Mutating a nanobody against a Saccharibacillus SnoaL-like protein

The starting design is a 118-residue nanobody, modelled against a helical stretch and a nearby loop of a SnoaL-like domain-containing protein from Saccharibacillus.

Target sequence: MEKHDHIPAAERKKNMTESRFETAEELAQRQLDCYNAHDLEGFLDVYAEDAKLYVLPGGTLIAEGREQMRERYRTRFELDKVQAKLVNRMVLGSRVIDHEHVTRAGSDAVTQAAAIYDTHSGRITAAWFVSE

Starting design: EVQLQASGGGLVQPGGSLRLSCAASGIIFSEYSMSWYRQAPGKQREVVATILDEGSPLYQDSVEGRFTISRDMAKNTVYLQMNSLKPEDTAVYFCNARSFVRPGDFYWGQGTQVTVSS

The two are predicted to dock like this:
């Protein structure tokens, strides 16, 4: 007997609704996975179309929207061939803070950074970066 | 304040040469990777050459052997020597400065037009 024929309509709707939005932690992880795979379009897909990126402590806006981000991250993926190791993650509801060690091709140097991600409706809507 | 001033563009015939310059102020070159990007009409801006903060050059495959990036630390200027120019090199060229340590430091200069046409 196929399970398909006996699934109630309410259960099918509930399952679809429950799987629609990724949590903040899932979004942070997927963007990190795309970052390490150098998957530019997958990386950008994690972010809202109008996402805003800032640096701390001054709060300066450094990218607004996927087009400015595409330009910024294309170089990091294609040329620097960056890798980020997650050292520590704090999950604060719809916000995530990641402590990362970042490296690039051709160098043993490690850069320490932290990223704060705000999320809404299954997308990262804002991020703040601080580095050593 | 950081300022990047690109210059040296122009019209040349195929096979010709041009030297682009990018004068920088407000940054210390040993802390920044400097890149030349180009954007042809209707295309995305792409990186063509980079000199890393530690001094090593990197090139896009299509320009390696023809283009040479260099820097003069005393003049705080980055150069792109473009030889054996082809029509497909026609684009607006931009210089860029970025810090690997301070990822928020990502600066653009104004573009300079390079046109390769017979």
């Amino acid at each position: 007997m196929e399970k398909h024929d006996h699934i109630p309509a309410a259960e099918r709707k509930k399952n679809m609704t429950e799987s629609r939005f990724e949590t903040a932690e899932e979004l942070a992880q997927r963007q990190l996975d795309c970052y390490n795979a150098h998957d530019l379009e997958g990386f950008l897909d994690v972010y809202a179309e109008d996402a805003k990126l800032y640096v701390l402590p001054g709060g300066t806006l450094i990218a607004e929207g996927r087009e400015q981000m595409r330009e910024r991250y294309r170089t990091r993926f294609e040329l620097d061939k960056v890798q980020a190791k997650l050292v520590n993650r704090m999950v604060l509801g719809s916000r995530v803070i990641d402590h990362e060690h970042v490296t690039r091709a051709g160098s043993d140097a490690v850069t320490q950074a932290a990223a704060i991600y705000d999320t809404h409706s299954g997308r990262i809507t804002a991020a703040w970066f601080v580095s050593e | 304040e950081v300022q990047l001033q690109a210059s040296g563009g122009g019209l040349v015939q195929p096979g010709g040469s041009l030297r682009l310059s990018c004068a920088a102020s407000g940054i210390i070159f040993s802390e920044y990777s400097m890149s030349w990007y180009r954007q042809a009409p209707g295309k995305q801006r792409e990186v063509v050459a980079t000199i890393l903060d530690e001094g090593s050059p990197l090139y896009q495959d299509s320009v390696e052997g023809r283009f040479t990036i260099s820097r003069d630390m005393a003049k705080n200027t980055v150069y792109l020597q473009m030889n054996s120019l082809k029509p497909e090199d026609t684009a607006v060229y931009f210089c860029n400065a970025r810090s690997f340590v301070r990822p928020g430091d990502f600066y653009w200069g104004q573009g300079t037009q390079v046109t390769v046409s017979s």

The binder's framework lies along the helical stretch, with Y37 hydrogen-bonded to target T75, V47 against target L79, and R45 and W108 meeting target E71. CDR2 adds contacts to target L79 and R104, while CDR3 reaches target R72, R76, D80 and S131. All structures and outcomes here come from computed predictions, and none has been checked by experiment. Mutations are on the binder, and each variant is built on and compared with the best design so far, called the template.

1. D53→E lengthens a CDR2 aspartate that forms a salt bridge with target R104. The mutation is predicted to be harmful. The variant cannot be placed reliably on the target, and since the charge is unchanged, side-chain length probably matters here.

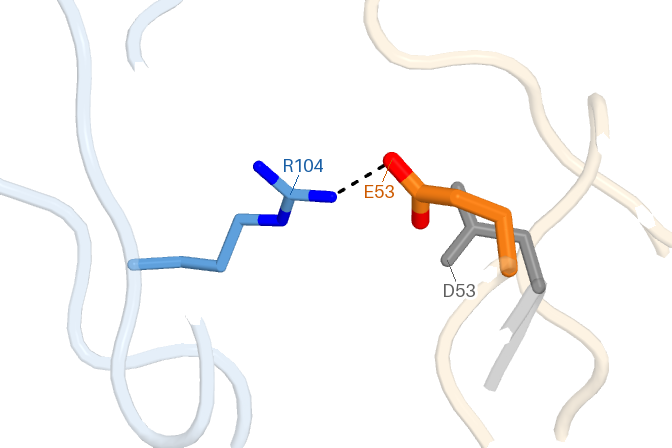
D53→E beside target R104, with the old side chain in gray, the new one in orange and target residues in blue. Dashes in these pictures mark polar contacts in a single prediction; a bond that most other predictions lack is treated as absent in the text.

2. P103→E replaces a CDR3 proline whose backbone hydrogen-bonds to target R72. The score is about level, and the template stays. Glutamate keeps that bond, adds one to target Y73 and rests against target F129, but the extra contacts bring no evident benefit.

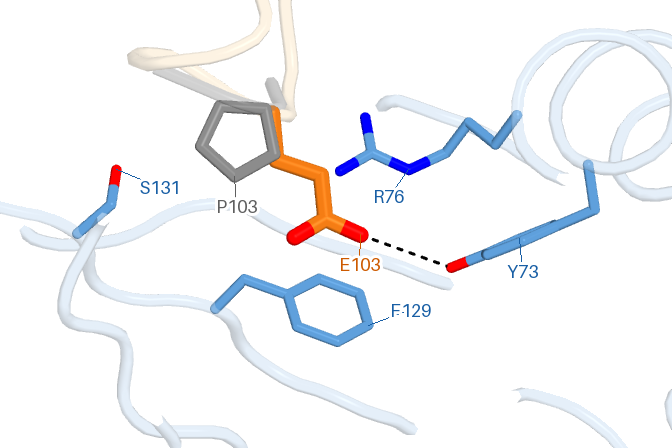
P103→E with target Y73, R76, F129 and S131.

3. L52→N + G104→A alters two lightly engaged residues: L52 grazes target D80, and G104 grazes target V55, I62 and R72. The variant is superior by the score and becomes the template. Binder N52 and S56 now hydrogen-bond to the backbone of target G106, and binder E54 bonds to target S107, while A104 remains peripheral. Anchoring CDR2 to this target loop is the likely gain, though neither mutation is tested alone.

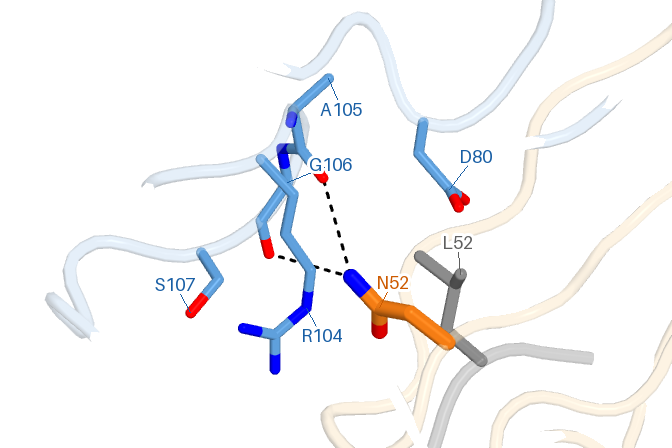
L52→N with target D80 and the loop from R104 to S107.

4. D53→Y + F106→Y changes the salt-bridge partner of target R104 and the CDR3 ring lying against target R72. The pair is predicted to be very harmful. No dependable pose emerges. Losing the charge at binder position 53 is a plausible cause, but the added hydroxyl at 106 may also contribute.

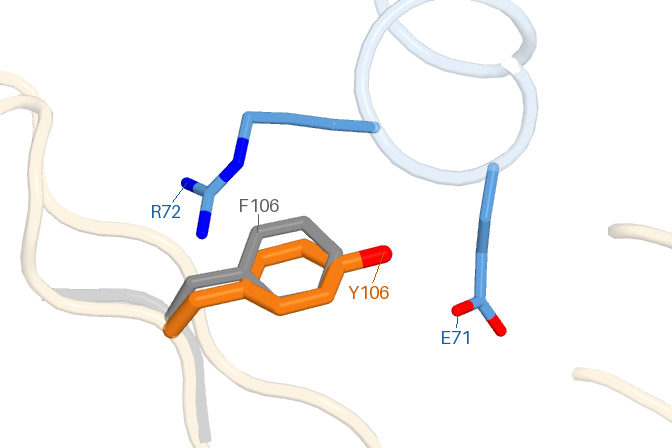
F106→Y near target E71 and R72, with the variant overlaid on the template's pose.

5. F100→D + P103→A changes two CDR3 residues. F100 sits among target R76, V82, V102, R104 and T111, while P103 touches target V55 and I62 and bonds through its backbone to target R72. By the score, the variant is inferior. D100 gains a salt bridge to target R104, but A103 contacts target F129 in place of the proline's partners, and binder V101 switches its backbone bond from target S131 to R76. This suggests an unfavorable shift of CDR3.

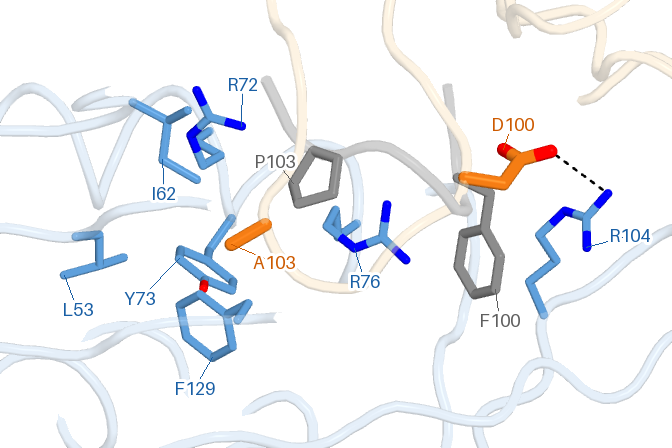
F100→D + P103→A with target residues including R72, R76, R104 and F129.

6. F100→D alone removes the ring lying against target R76, R104 and their neighbors. It is predicted to be helpful and is carried forward. The aspartate forms salt bridges with both arginines, apparently outweighing the lost packing and the nearby negative charge of target D80. The comparison points to P103→A as the liability in variant 5, at least alongside D100.

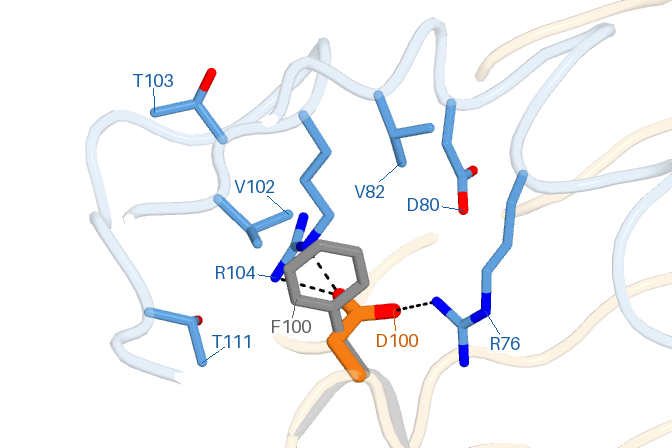
F100→D amid target R76, D80, V82, V102, T103, R104 and T111.

7. P103→L replaces the proline that now touches target V55 and still bonds to target R72. The change is predicted to be harmless, with no clear gain, and is not kept. Leucine preserves both contacts and adds target F129. As with glutamate, and unlike alanine, the backbone bond survives, which may be why the substitution is tolerated.

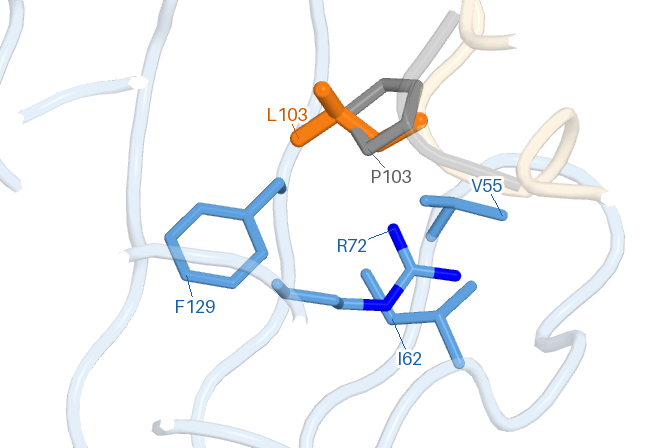
P103→L with target V55, I62, R72 and F129.

8. S99→G + P103→L combines the same proline replacement with a change to a serine that has no consistent target contact. This variant is far inferior by the score. The backbones of binder G99 and V101 bond to target R76, and binder R102 pairs with target E100. However, binder D100 loses its bridge to target R76, and L103 lacks the bond to target R72. Since leucine alone is tolerated, glycine is implicated, perhaps because its flexibility lets CDR3 rearrange.

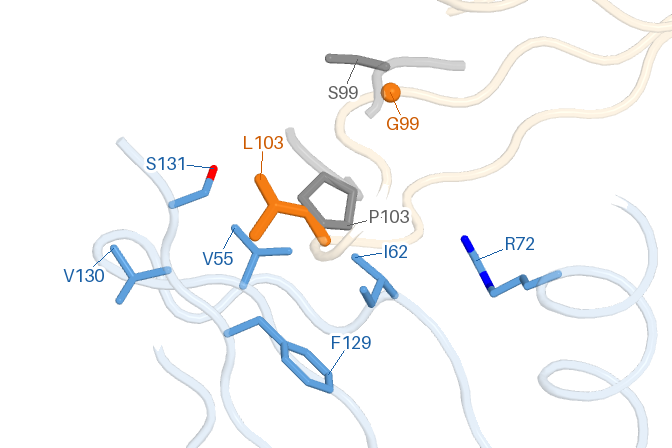
S99→G + P103→L with target V55, I62, R72 and F129 to S131.

9. N52→E puts an acid in place of the amide bonded to the backbone of target G106. It is predicted to be strongly harmful. E52 forms a salt bridge with target R104, but binder D53 loses its own, and binder E54 and S56 lose their hydrogen bonds to the target loop. The new acid seems to compete for an arginine that already has partners, undoing the surrounding network.

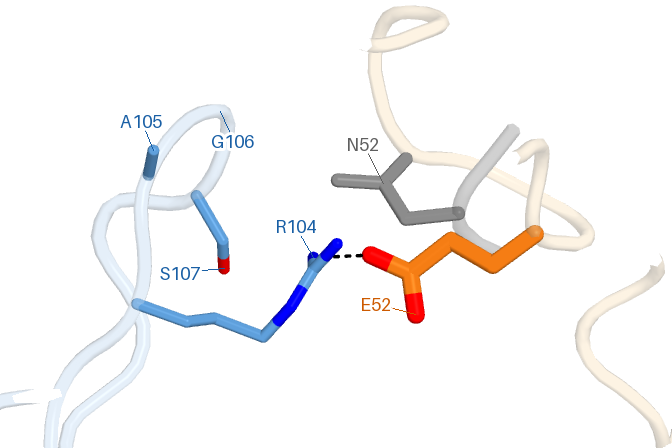
N52→E beside target R104, A105, G106 and S107.

10. L58→I moves the branch point of a CDR2 side chain nestled against target L79 and A105. The score marks the variant as far inferior. Isoleucine touches the same two residues, so the contacts do not explain the loss.

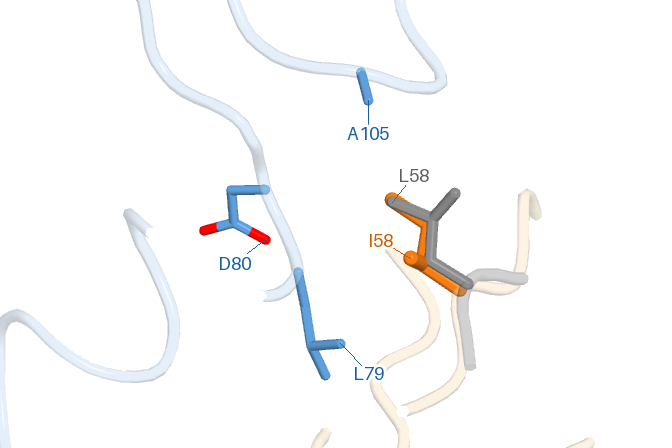
L58→I with target L79, D80 and A105.

11. T50→F + L58→V enlarges one residue touching target L79 and shrinks another, which also touches target A105. Together they are predicted to be very harmful. The binder has no trustworthy placement. Crowding by phenylalanine, reduced reach from valine, or both could spoil the fit around the target leucine.

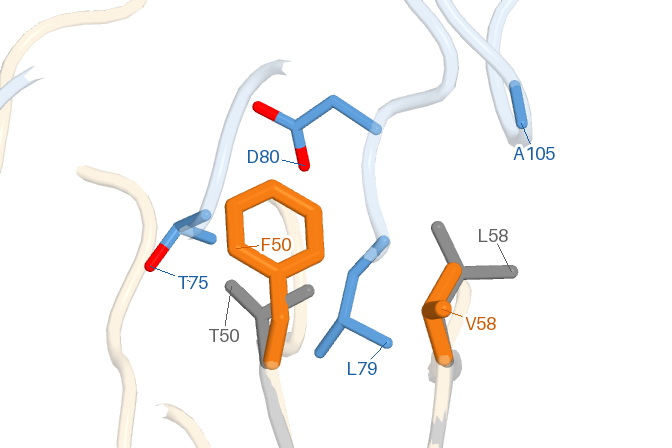
T50→F + L58→V overlaid on the template's pose, with target T75, L79, D80 and A105.

12. D100→N neutralizes the aspartate that bridges target R76 and R104 close to target D80. The result is far inferior by the score, and its pose is uncertain. Asparagine has nearly the same shape as aspartate, so charge appears to be the key difference. It also lacks the broad packing surface of the original phenylalanine.

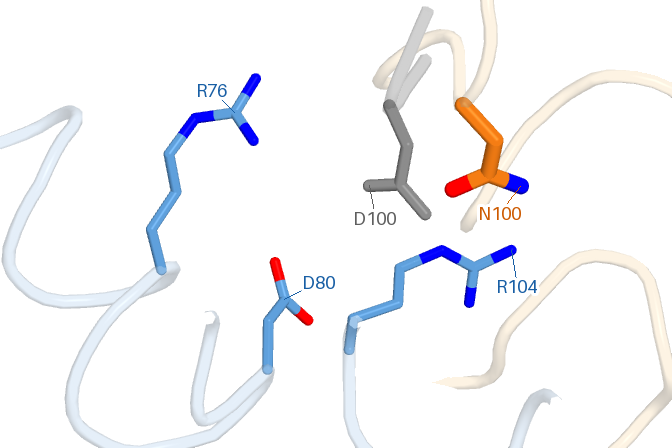
D100→N with target R76, D80 and R104.

13. S56→T + L58→Y adds bulk to the serine bonded to the backbone of target G106 and to the leucine against target L79 and A105. The combination is predicted to be severely harmful. No reliable complex is available to inspect. Given variant 10, position 58 is the natural suspect, although the two effects cannot be separated.

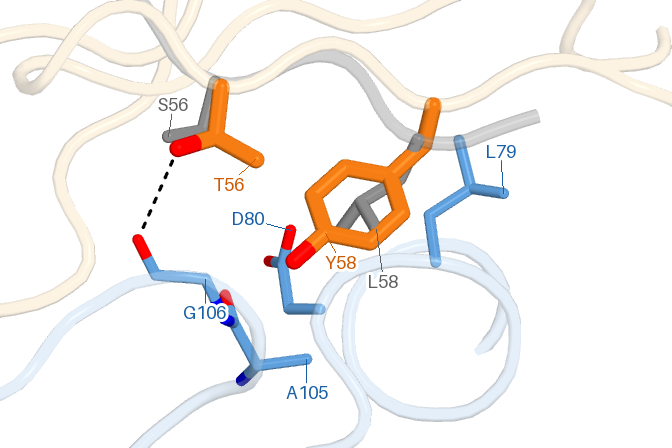
S56→T + L58→Y with target L79, D80, A105 and G106.

14. T50→Y swaps the small threonine beside target L79 for an aromatic residue. By the score it is far inferior to the template. As in variant 11, a ring here comes with an uncertain pose, suggesting that there is too little room against the target helix.

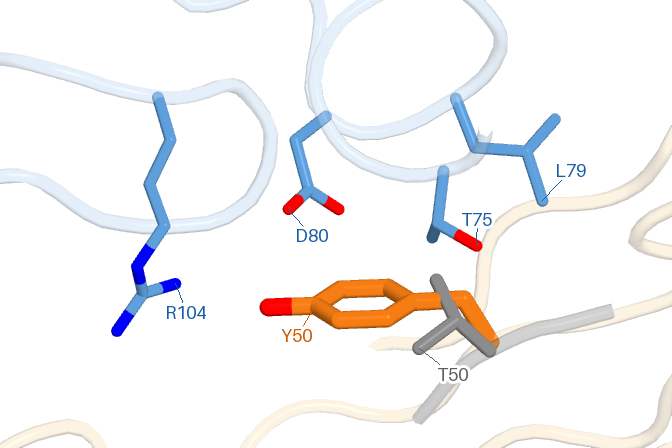
T50→Y overlaid on the template's pose, with target T75, L79, D80 and R104.

15. S56→V removes the hydroxyl from a residue that both touches and hydrogen-bonds to target G106. The mutation is predicted to be helpful and joins the template. Valine still rests on that glycine without the hydrogen bond, while binder E54 loses its bond to target S107 and binder W108 its contact with target E71. Nonpolar packing may suit this spot, but the contacts do not account for the gain.

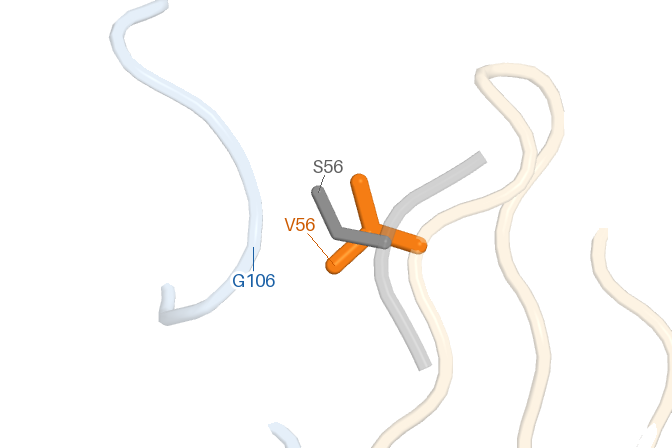
S56→V next to target G106.

16. E54→Q + F106→E takes the charge from a residue now only brushing target G106 and S107, and replaces the ring against target R72 with an acid. The variant is far inferior by the score and cannot be positioned with confidence. Although glutamate could in principle pair with the arginine, aromatic packing may be worth more there. Neutralizing binder E54 could also be responsible.

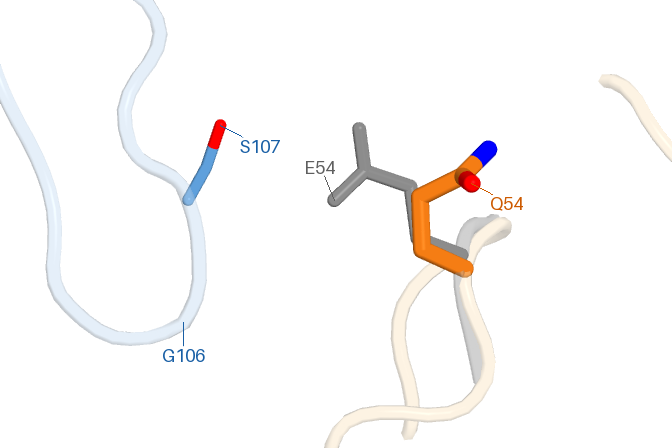
E54→Q near target G106 and S107, with the variant overlaid on the template's pose.

17. Y59→L + D100→E changes a tyrosine that grazes target L79 and lengthens the acid between target R76 and R104. Superior by the score, this variant becomes the template. E100 keeps both salt bridges and also lies against target R104, while L59 remains marginal. The contacts of binder E54 with target S107 and binder W108 with target E71 return. The longer acid may fit better, but its share of the gain is not isolated.

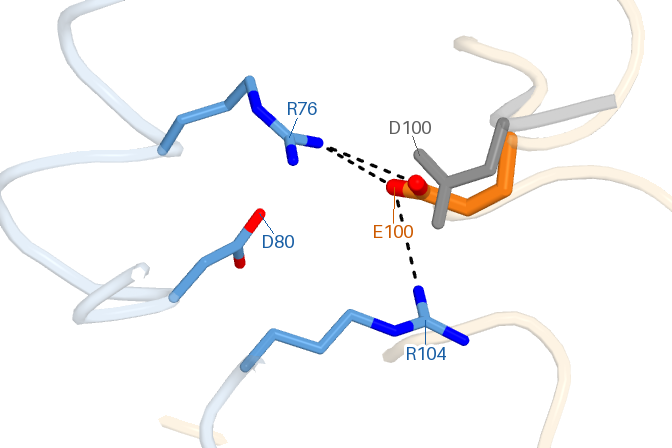
D100→E with target R76, D80 and R104.

18. R98→Y replaces a CDR3 arginine that touches target T75 and forms a salt bridge with target D80, while lying near the positive charge of target R76. The mutation is predicted to be helpful and is kept. Tyrosine rests against target T75 and D80 and hydrogen-bonds to the latter. Binder Y37 gains a bond to the backbone of target T75, and binder V101 a backbone bond to target S131. The likely benefit is relief of charge repulsion while target D80 keeps a polar partner.

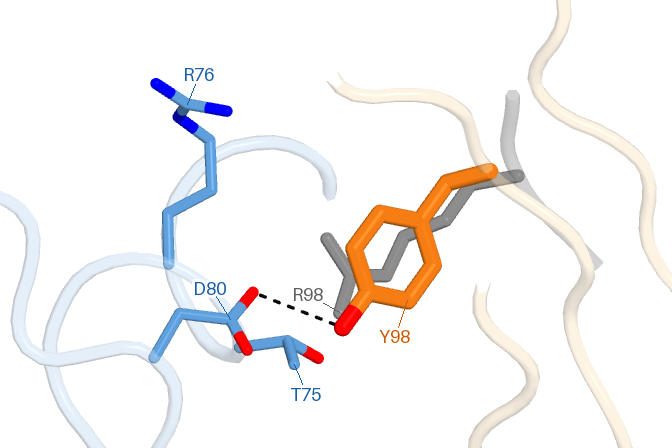
R98→Y with target T75, R76 and D80.

Variant 18 is the best design overall, carrying L52→N + S56→V + Y59→L + R98→Y + F100→E + G104→A. It is far superior to the start by the score, and its interface is predicted with confidence.

Final design: EVQLQASGGGLVQPGGSLRLSCAASGIIFSEYSMSWYRQAPGKQREVVATINDEGVPLLQDSVEGRFTISRDMAKNTVYLQMNSLKPEDTAVYFCNAYSEVRPADFYWGQGTQVTVSS

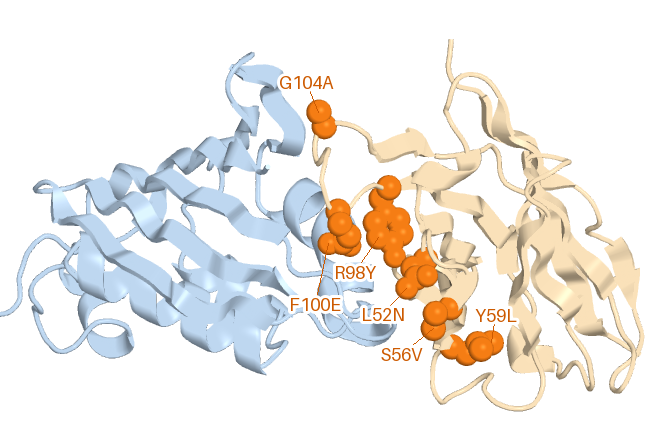
The whole final complex, with the target in pale blue, the binder in pale orange and side chains that differ from the start as orange spheres.

Against this target, the predictions favor an acid at binder position 100 to bridge target R76 and R104, with tyrosine preferred over arginine at binder position 98. Along the target loop from R104 to S107, they favor binder N52 as a neutral hydrogen-bond partner, the short acid D53 and valine at 56. Around target L79, they favor keeping the binder's small T50 and its L58. The binder's aromatic F106 and the backbone of its P103 hold target R72, while framework residues Y37, Q44, R45, V47, Q60 and W108, never varied, line the helical stretch.

The predictions argue against rings at binder position 50, an acid at 52, a longer acid at 53, asparagine at 100 and even isoleucine at 58. They also disfavor CDR3 changes that give up the backbone bond to target R72, even when new contacts form elsewhere.